Side-chain requirements of a minibinder against a KTSC domain-containing protein

The site on the KTSC domain-containing protein of Nakamurella panacisegetis posed a problem of mixed chemistry. Its loops and strands placed methionine, phenylalanine and proline among acidic and basic side chains, so a binder had to cover nonpolar surface while accommodating the charges beside it.

Target sequence: MLPAMQRHRVVSTTVASVGYDDRTAVLQIEFVQGQVYEYFMVPASVFHGLMKAASPGRFFGEFIRDKFRFRAL

Starting sequence of the 89-residue minibinder: SLTNELVDVFMEFREKPSIEIVKKAVKLSDKIPDTGENSLAINKVMATVIKVLLNQIPKEDKKNRKTLKKLLKKYQKRIKKLRKKLAQQ

Co-folded model of the target and the binder:
């Protein structure tokens, strides 16, 4: 069993918190409405881009939402 | 896609770790070009699942442990090479 992921809050109107596990390439995104999704096989550069983005919500829509297999938690 | 098929295999491993599932993942990963950041992520996950399985296999199972240790070295070497290539870009 793989260890649980820690998420950290971000400043965004869309994204509440973000977590990334470099060992498994899993990105977790909590949205401000409360939904949490896991995105699979996400390169570390995409995670770093999300964390640097002026608008995490726009970055998510452009580079993550339709690019990676995911599931709701 | 081959990457999505591999994700499905990793999800199967998460539910029930086994050497058979690792071997299935190896076959899929070998079909994917060993270049770029997507490949780095794949090789990291392969190394992780092999380490997880090694921690579960009895130390008396020398044959399976030898197979897994050899595979782990293969993916760790690929990770090192990919990090060097990506750092040069």
């Amino acid at each position: 069993m793989l260890p649980a992921m820690q998420r950290h809050r971000v400043v965004s109107t869309t994204v509440a918190s973000v977590g990334y596990d470099d060992r498994t390439a899993v990105l977790q995104i909590e949205f401000v409405q409360g939904q949490v999704y896991e995105y699979f096989m996400v390169p570390a550069s995409v995670f770093h881009g999300l964390m640097k983005a002026a608008s995490p919500g726009r970055f998510f829509g452009e580079f993550i939402r339709d690019k990676f297999r995911f599931r709701a938690l | 896609s081959l990457t999505n098929e591999l994700v499905d295999v990793f999800m199967e491993f998460r539910e029930k770790p086994s050497i058979e599932i690792v071997k299935k993942a190896v076959k899929l990963s070998d079909k994917i070009p060993d270049t770029g950041e997507n490949s780095l992520a794949i090789n990291k996950v392969m190394a992780t699942v092999i380490k997880v399985l090694l921690n579960q296999i009895p130390k008396e199972d020398k044959k399976n442990r030898k197979t897994l240790k050899k595979l782990l070295k293969k993916y760790q070497k690929r990770i090192k090479k990919l990090r060097k290539k990506l750092a040069q870009q």

The binder met the site with its first and third helices. In each round, mutations were made in the best design so far, termed the incumbent, and judged against it. All structures were predicted, and all outcomes were computed from their interfaces rather than measured.

Round 1. Against the target, the Arg14→Gln form was predicted to perform worse than the incumbent. Arg14, in helix 1, had formed a salt bridge with target Glu38, whereas the shorter, neutral glutamine found no stable partner. Binder Val7 also lost contact with target Arg69.

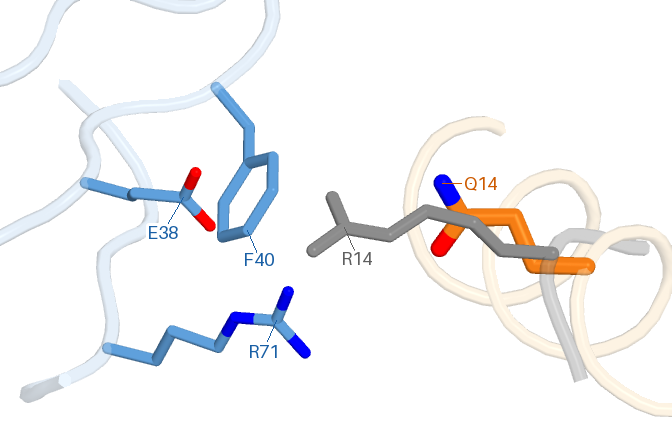
Arg14→Gln near target Glu38, Phe40 and Arg71, with the old side chain gray, the new one orange and target residues blue. In every panel, a dashed line is a polar contact in that particular model; the text goes by what most predictions agree on, which may be fewer bonds.

Round 2. The modeled complex suggested that Asn38→Ile tightened binding. In helix 3, asparagine had only grazed target Pro43, while isoleucine packed against it. A hydrocarbon side chain probably suited the nonpolar proline ring better than an amide did. This variant became the incumbent.

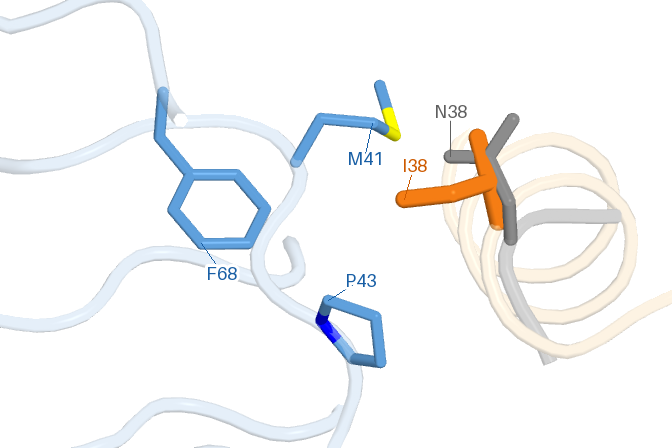
Asn38→Ile with target Met41, Pro43 and Phe68.

Round 3. Val45→Ser appeared strongly detrimental to predicted binding. Valine, in helix 3, had rested against target Thr24 and Met41. Serine instead hydrogen-bonded to the Thr24 backbone, but neither this bond nor new contacts elsewhere seemed to repay the lost nonpolar packing.

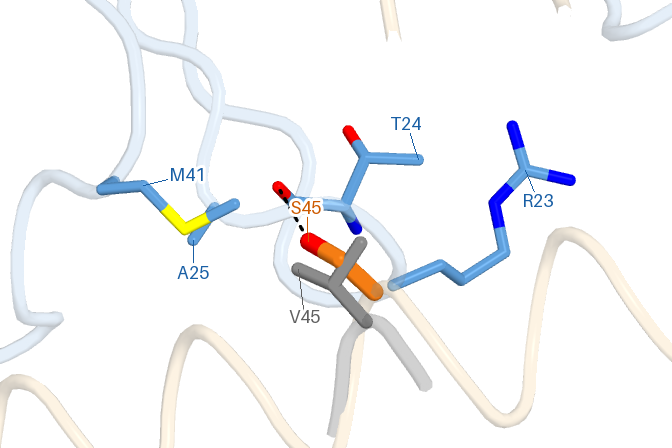
Val45→Ser with target Arg23, Thr24, Ala25 and Met41.

Round 4. The Val7→Ile + Lys44→Gln form was computed to perform worse than the incumbent. Isoleucine in helix 1 kept valine's contacts with target Phe40, Met41 and Arg69, while glutamine in helix 3 gave up lysine's salt bridge to target Asp22. The lost charge pair was the likelier cause, although neither mutation was tested alone.

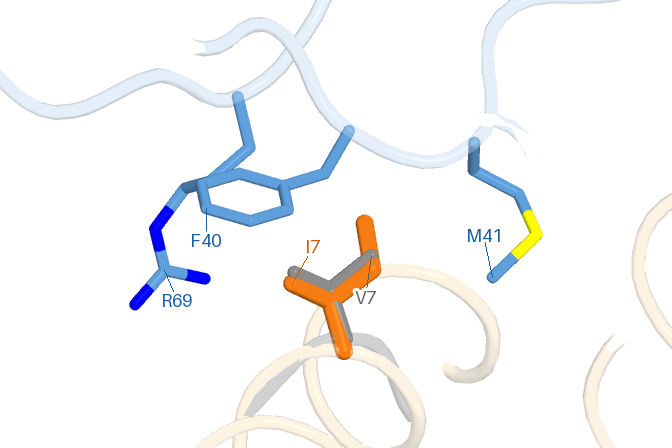
Val7→Ile with target Phe40, Met41 and Arg69.

Round 5. Modeling suggested that Val7→Met + Glu37→Ala greatly loosened binding. Val7 had lain against target Phe40, Met41 and Arg69, and Glu37, in helix 3, against target Pro43. The variant could not be placed reliably on the target, so its contacts and the role of each mutation remained uncertain.

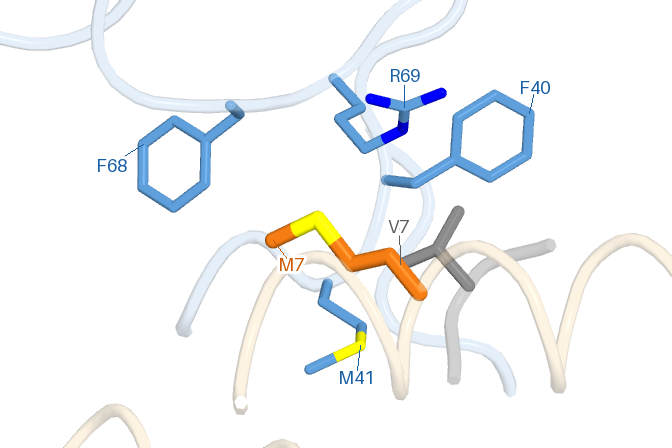
Val7→Met with target Phe40, Met41, Phe68 and Arg69.

Round 6. Phe10→Gly + Ile38→Val appeared highly detrimental to modeled binding. Glycine removed the helix 1 ring that had covered target Met41, and the smaller valine scarcely reached target Pro43. Both mutations reduced nonpolar contact, and glycine may also have destabilized the helix, but their shares could not be separated.

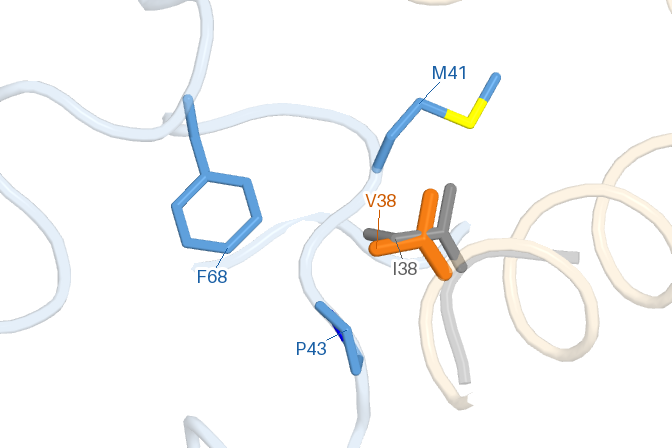
Ile38→Val with target Met41, Pro43 and Phe68.

Round 7. Against the target, the Arg14→Asn form was predicted to perform far worse than the incumbent. The salt bridge to target Glu38 disappeared, and no lasting contact replaced it. Together with the glutamine result, this implied that a neutral amide lacked the reach or charge needed here.

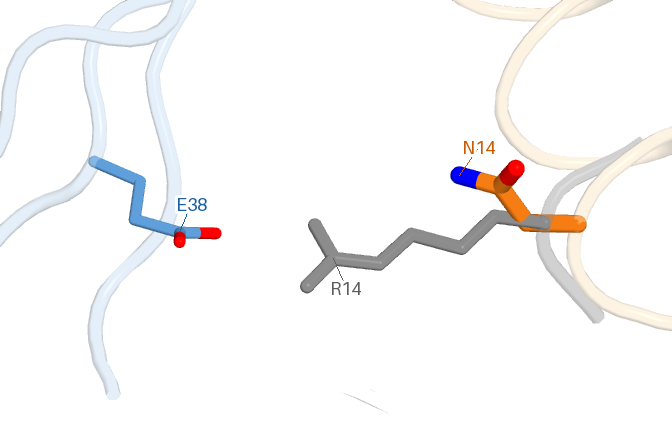
Arg14→Asn with target Glu38.

Round 8. The modeled complex indicated that Thr48→Leu loosened binding substantially. Leucine, in helix 3, still touched target Arg23 but lacked a hydroxyl to keep threonine's hydrogen bond to that residue's backbone. Despite gains elsewhere, binder Arg14 also lost its bridge to target Glu38, and binder Ile42 left target Met41, so the cost may have extended beyond one bond.

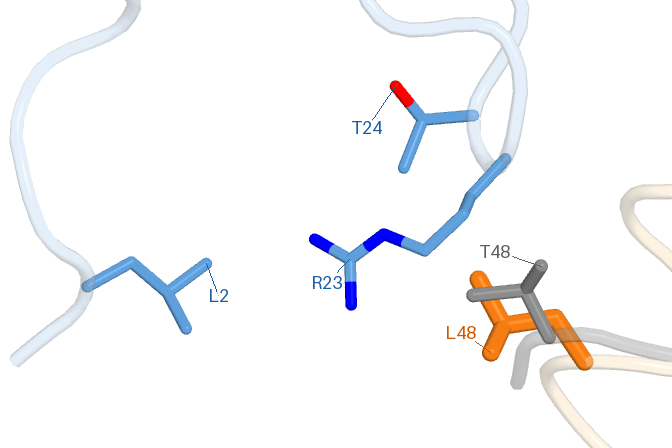
Thr48→Leu with target Leu2, Arg23 and Thr24.

Round 9. Thr3→Tyr + Met11→Leu appeared strongly beneficial to predicted binding. Near the start of helix 1, threonine had contacted only target Met41. Tyrosine hydrogen-bonded to the backbones of target Phe40 and Arg69 and packed against Phe68 and Arg69, while leucine kept methionine's contacts with target Phe40 and Arg71. Binder Asn4 gained a backbone hydrogen bond with target Arg69, and target Met41 gained binder Leu6 as a partner while losing Val45. A ring tipped with a hydroxyl, able to pack and bond at once, offered a plausible explanation, but the gain belonged to the pair. Both mutations entered the incumbent.

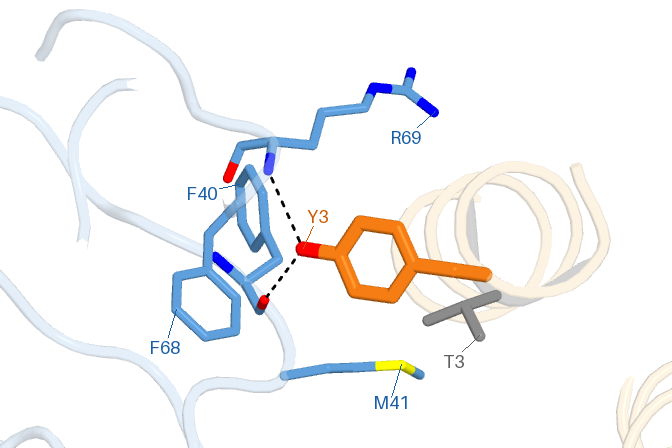
Thr3→Tyr with target Phe40, Met41, Phe68 and Arg69.

Round 10. The Tyr3→Thr + Val45→Arg form was computed to perform far worse than the new incumbent. Threonine forfeited tyrosine's hydrogen bonds and packing and only brushed target Met41. Arginine kept contact with target Thr24 but introduced bulk and charge, so either mutation could have contributed. New contacts from binder Thr48 and Val52 to target Leu2 did not compensate.

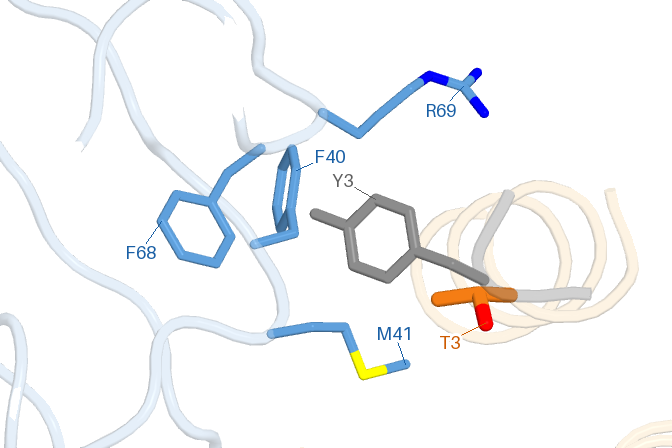
Tyr3→Thr with target Phe40, Met41, Phe68 and Arg69.

Round 11. Modeling suggested that Leu11→Lys sharply loosened binding. Leucine had packed against target Phe40 and Arg71, whereas lysine lost both contacts and brought a positive charge close to target Arg69. Repulsion probably compounded the loss of packing.

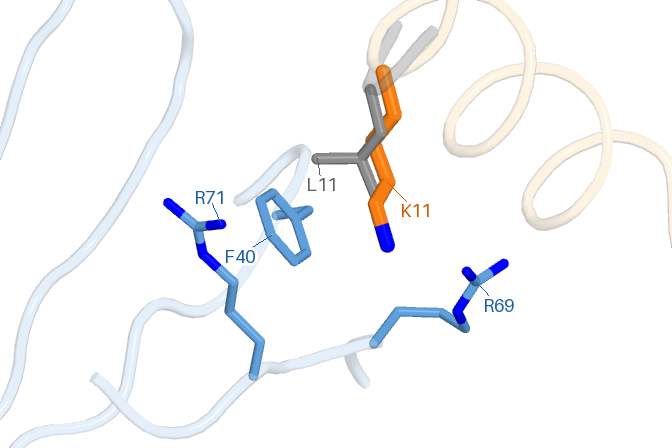
Leu11→Lys with target Phe40, Arg69 and Arg71.

Round 12. Leu11→Ile + Ala41→Glu appeared severely detrimental to computed binding. Isoleucine retained leucine's partners. In helix 3, alanine had only skimmed the target, while glutamate packed against target Ala25 and Pro43 and hydrogen-bonded to the Ala44 backbone. However, binder Tyr3, Leu6 and Ile38 lost their respective contacts with target Phe68, Met41 and Pro43. Accommodating glutamate may have shifted the interface, though an effect of isoleucine's branching could not be excluded.

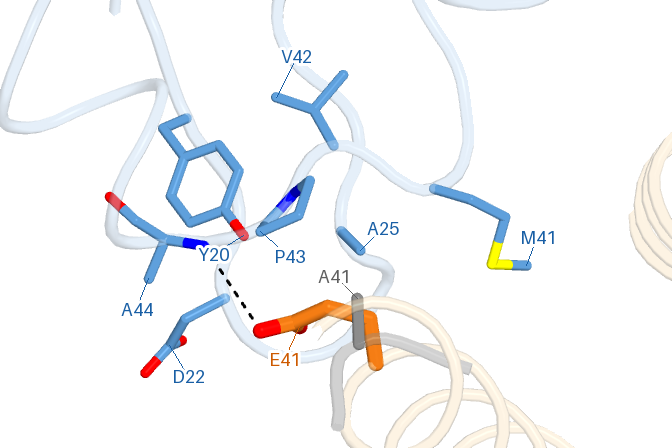
Ala41→Glu with target residues including Asp22, Ala25, Pro43 and Ala44.

Round 13. Against the target, the Glu37→Asn form was predicted to perform on a par with the incumbent. Asparagine preserved both the packing against target Pro43 and the hydrogen bond to target Ser45, suggesting that the negative charge was dispensable. The incumbent was retained.

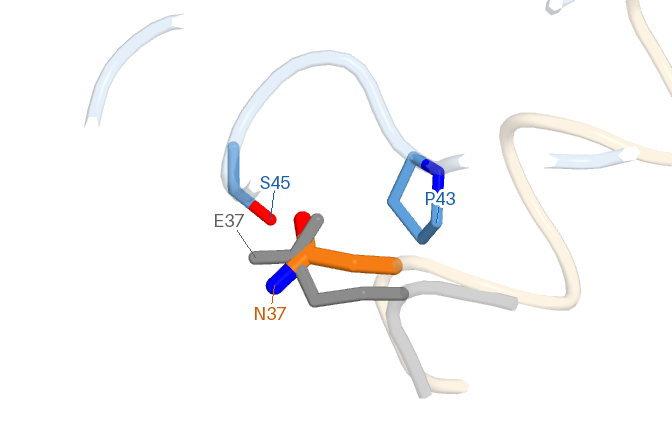
Glu37→Asn with target Pro43 and Ser45.

Round 14. The modeled complex suggested that Tyr3→Met + Ile38→Val loosened binding. Methionine lay against target Met41 without tyrosine's bonds to the target backbone, and binder Leu6 lost its Met41 contact as Val45 regained one. Valine surrendered isoleucine's packing against target Pro43 and Phe68. Losses at either mutated position could have explained the decline.

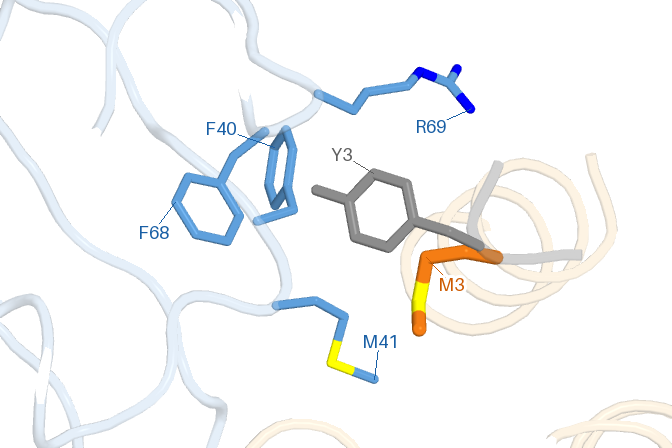
Tyr3→Met with target Phe40, Met41, Phe68 and Arg69.

Round 15. Tyr3→Met + Phe10→Val appeared detrimental to predicted binding. Methionine again exchanged tyrosine's interactions for contact with target Met41, which valine, unlike phenylalanine, hardly reached. The salt bridge from binder Arg14 and the packing of binder Ile42 also disappeared, leaving no single identifiable cause.

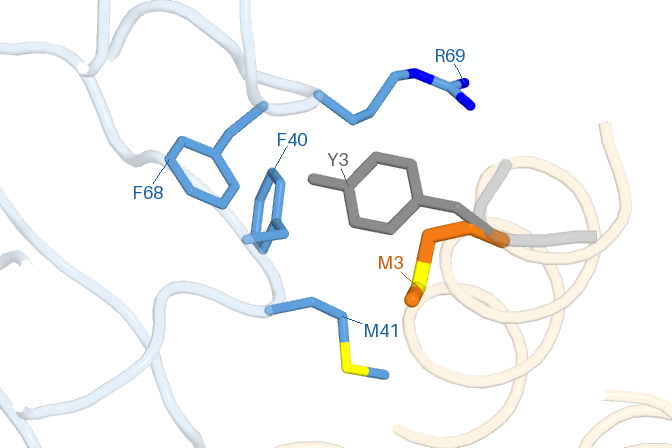
Tyr3→Met beside target Phe40, Met41, Phe68 and Arg69.

Round 16. The Asp8→Asn + Glu37→Leu form was computed to perform about as well as the incumbent. In helix 1, aspartate's salt bridge to target Arg69 became a hydrogen bond. Leucine stayed against target Pro43 but could not bond to target Ser45. Both polar losses seemed tolerable, perhaps offset by new packing such as that of binder Phe10 against target Phe40. Neither mutation was carried forward.

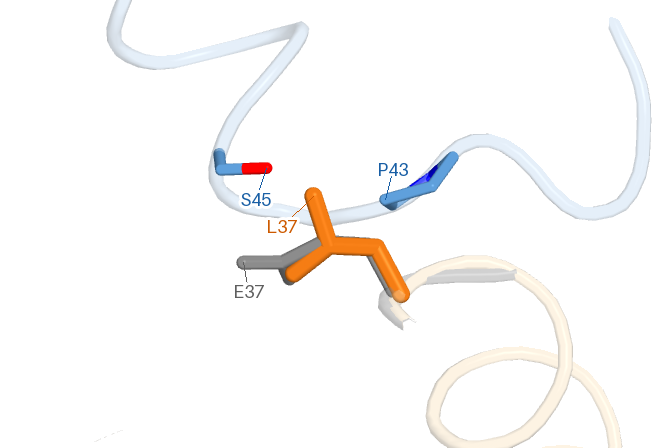
Glu37→Leu with target Pro43 and Ser45.

Round 17. Modeling indicated that Leu11→Phe loosened binding. Phenylalanine contacted target Phe40 and Arg71, as leucine had. Binder Phe10 and Val45 gained packing while binder Ile42 lost it, so the contacts did not clearly explain the result. The larger, rigid ring may have fitted less well.

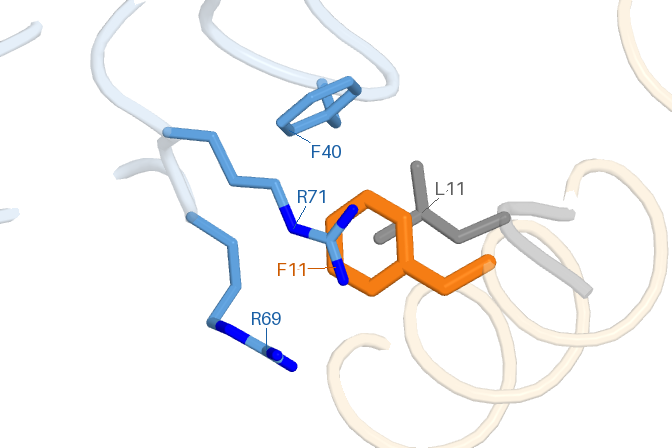
Leu11→Phe with target Phe40, Arg69 and Arg71.

Round 18. Ala41→Val appeared inconsequential for predicted binding. Valine packed against target Met41 and Pro43, which alanine had only grazed. The position apparently had room for a slightly larger nonpolar group but drew no net benefit from it, and the incumbent stood.

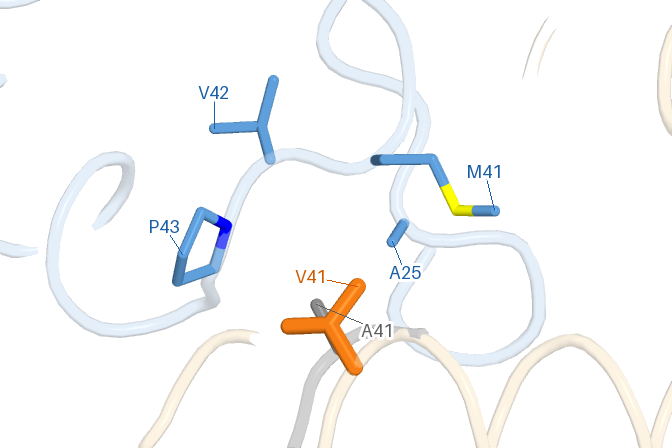
Ala41→Val with target Ala25, Met41, Val42 and Pro43.

The best design overall carried Thr3→Tyr + Met11→Leu + Asn38→Ile. It was predicted to bind far better than the starting design, and its interface was modeled with confidence.

Final sequence: SLYNELVDVFLEFREKPSIEIVKKAVKLSDKIPDTGEISLAINKVMATVIKVLLNQIPKEDKKNRKTLKKLLKKYQKRIKKLRKKLAQQ

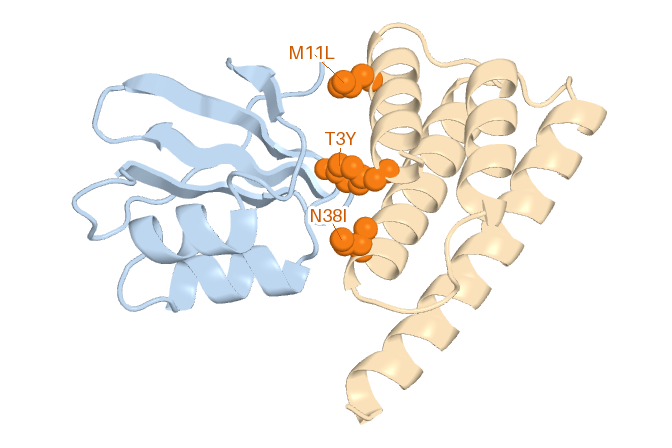
The final complex, with the target pale blue, the binder pale orange and side chains that differ from the start as orange spheres.

The predictions favored a binder that covered target Phe40, Met41, Pro43 and Phe68 with closely fitted, largely nonpolar side chains. On helix 1, this meant tyrosine at position 3, which also bonded to the target backbone, together with leucine at 11. Val7 and Phe10 added to that surface, although they were varied only alongside other mutations. On helix 3, isoleucine was preferred at 38 and valine at 45.

Around this core, the predictions favored keeping binder Arg14 opposite target Glu38, binder Thr48 bonded to the target Arg23 backbone and, less certainly, binder Lys44 opposite target Asp22. Binder positions 8 and 37 tolerated some neutral replacements, and 41 accepted alanine or valine. The substitutions to avoid were neutral amides at 14, lysine or phenylalanine at 11, serine at 45 and leucine at 48. Paired mutations also cautioned against smaller side chains at 3, 10 and 38, larger ones at 7, and charged ones at 41 and 45.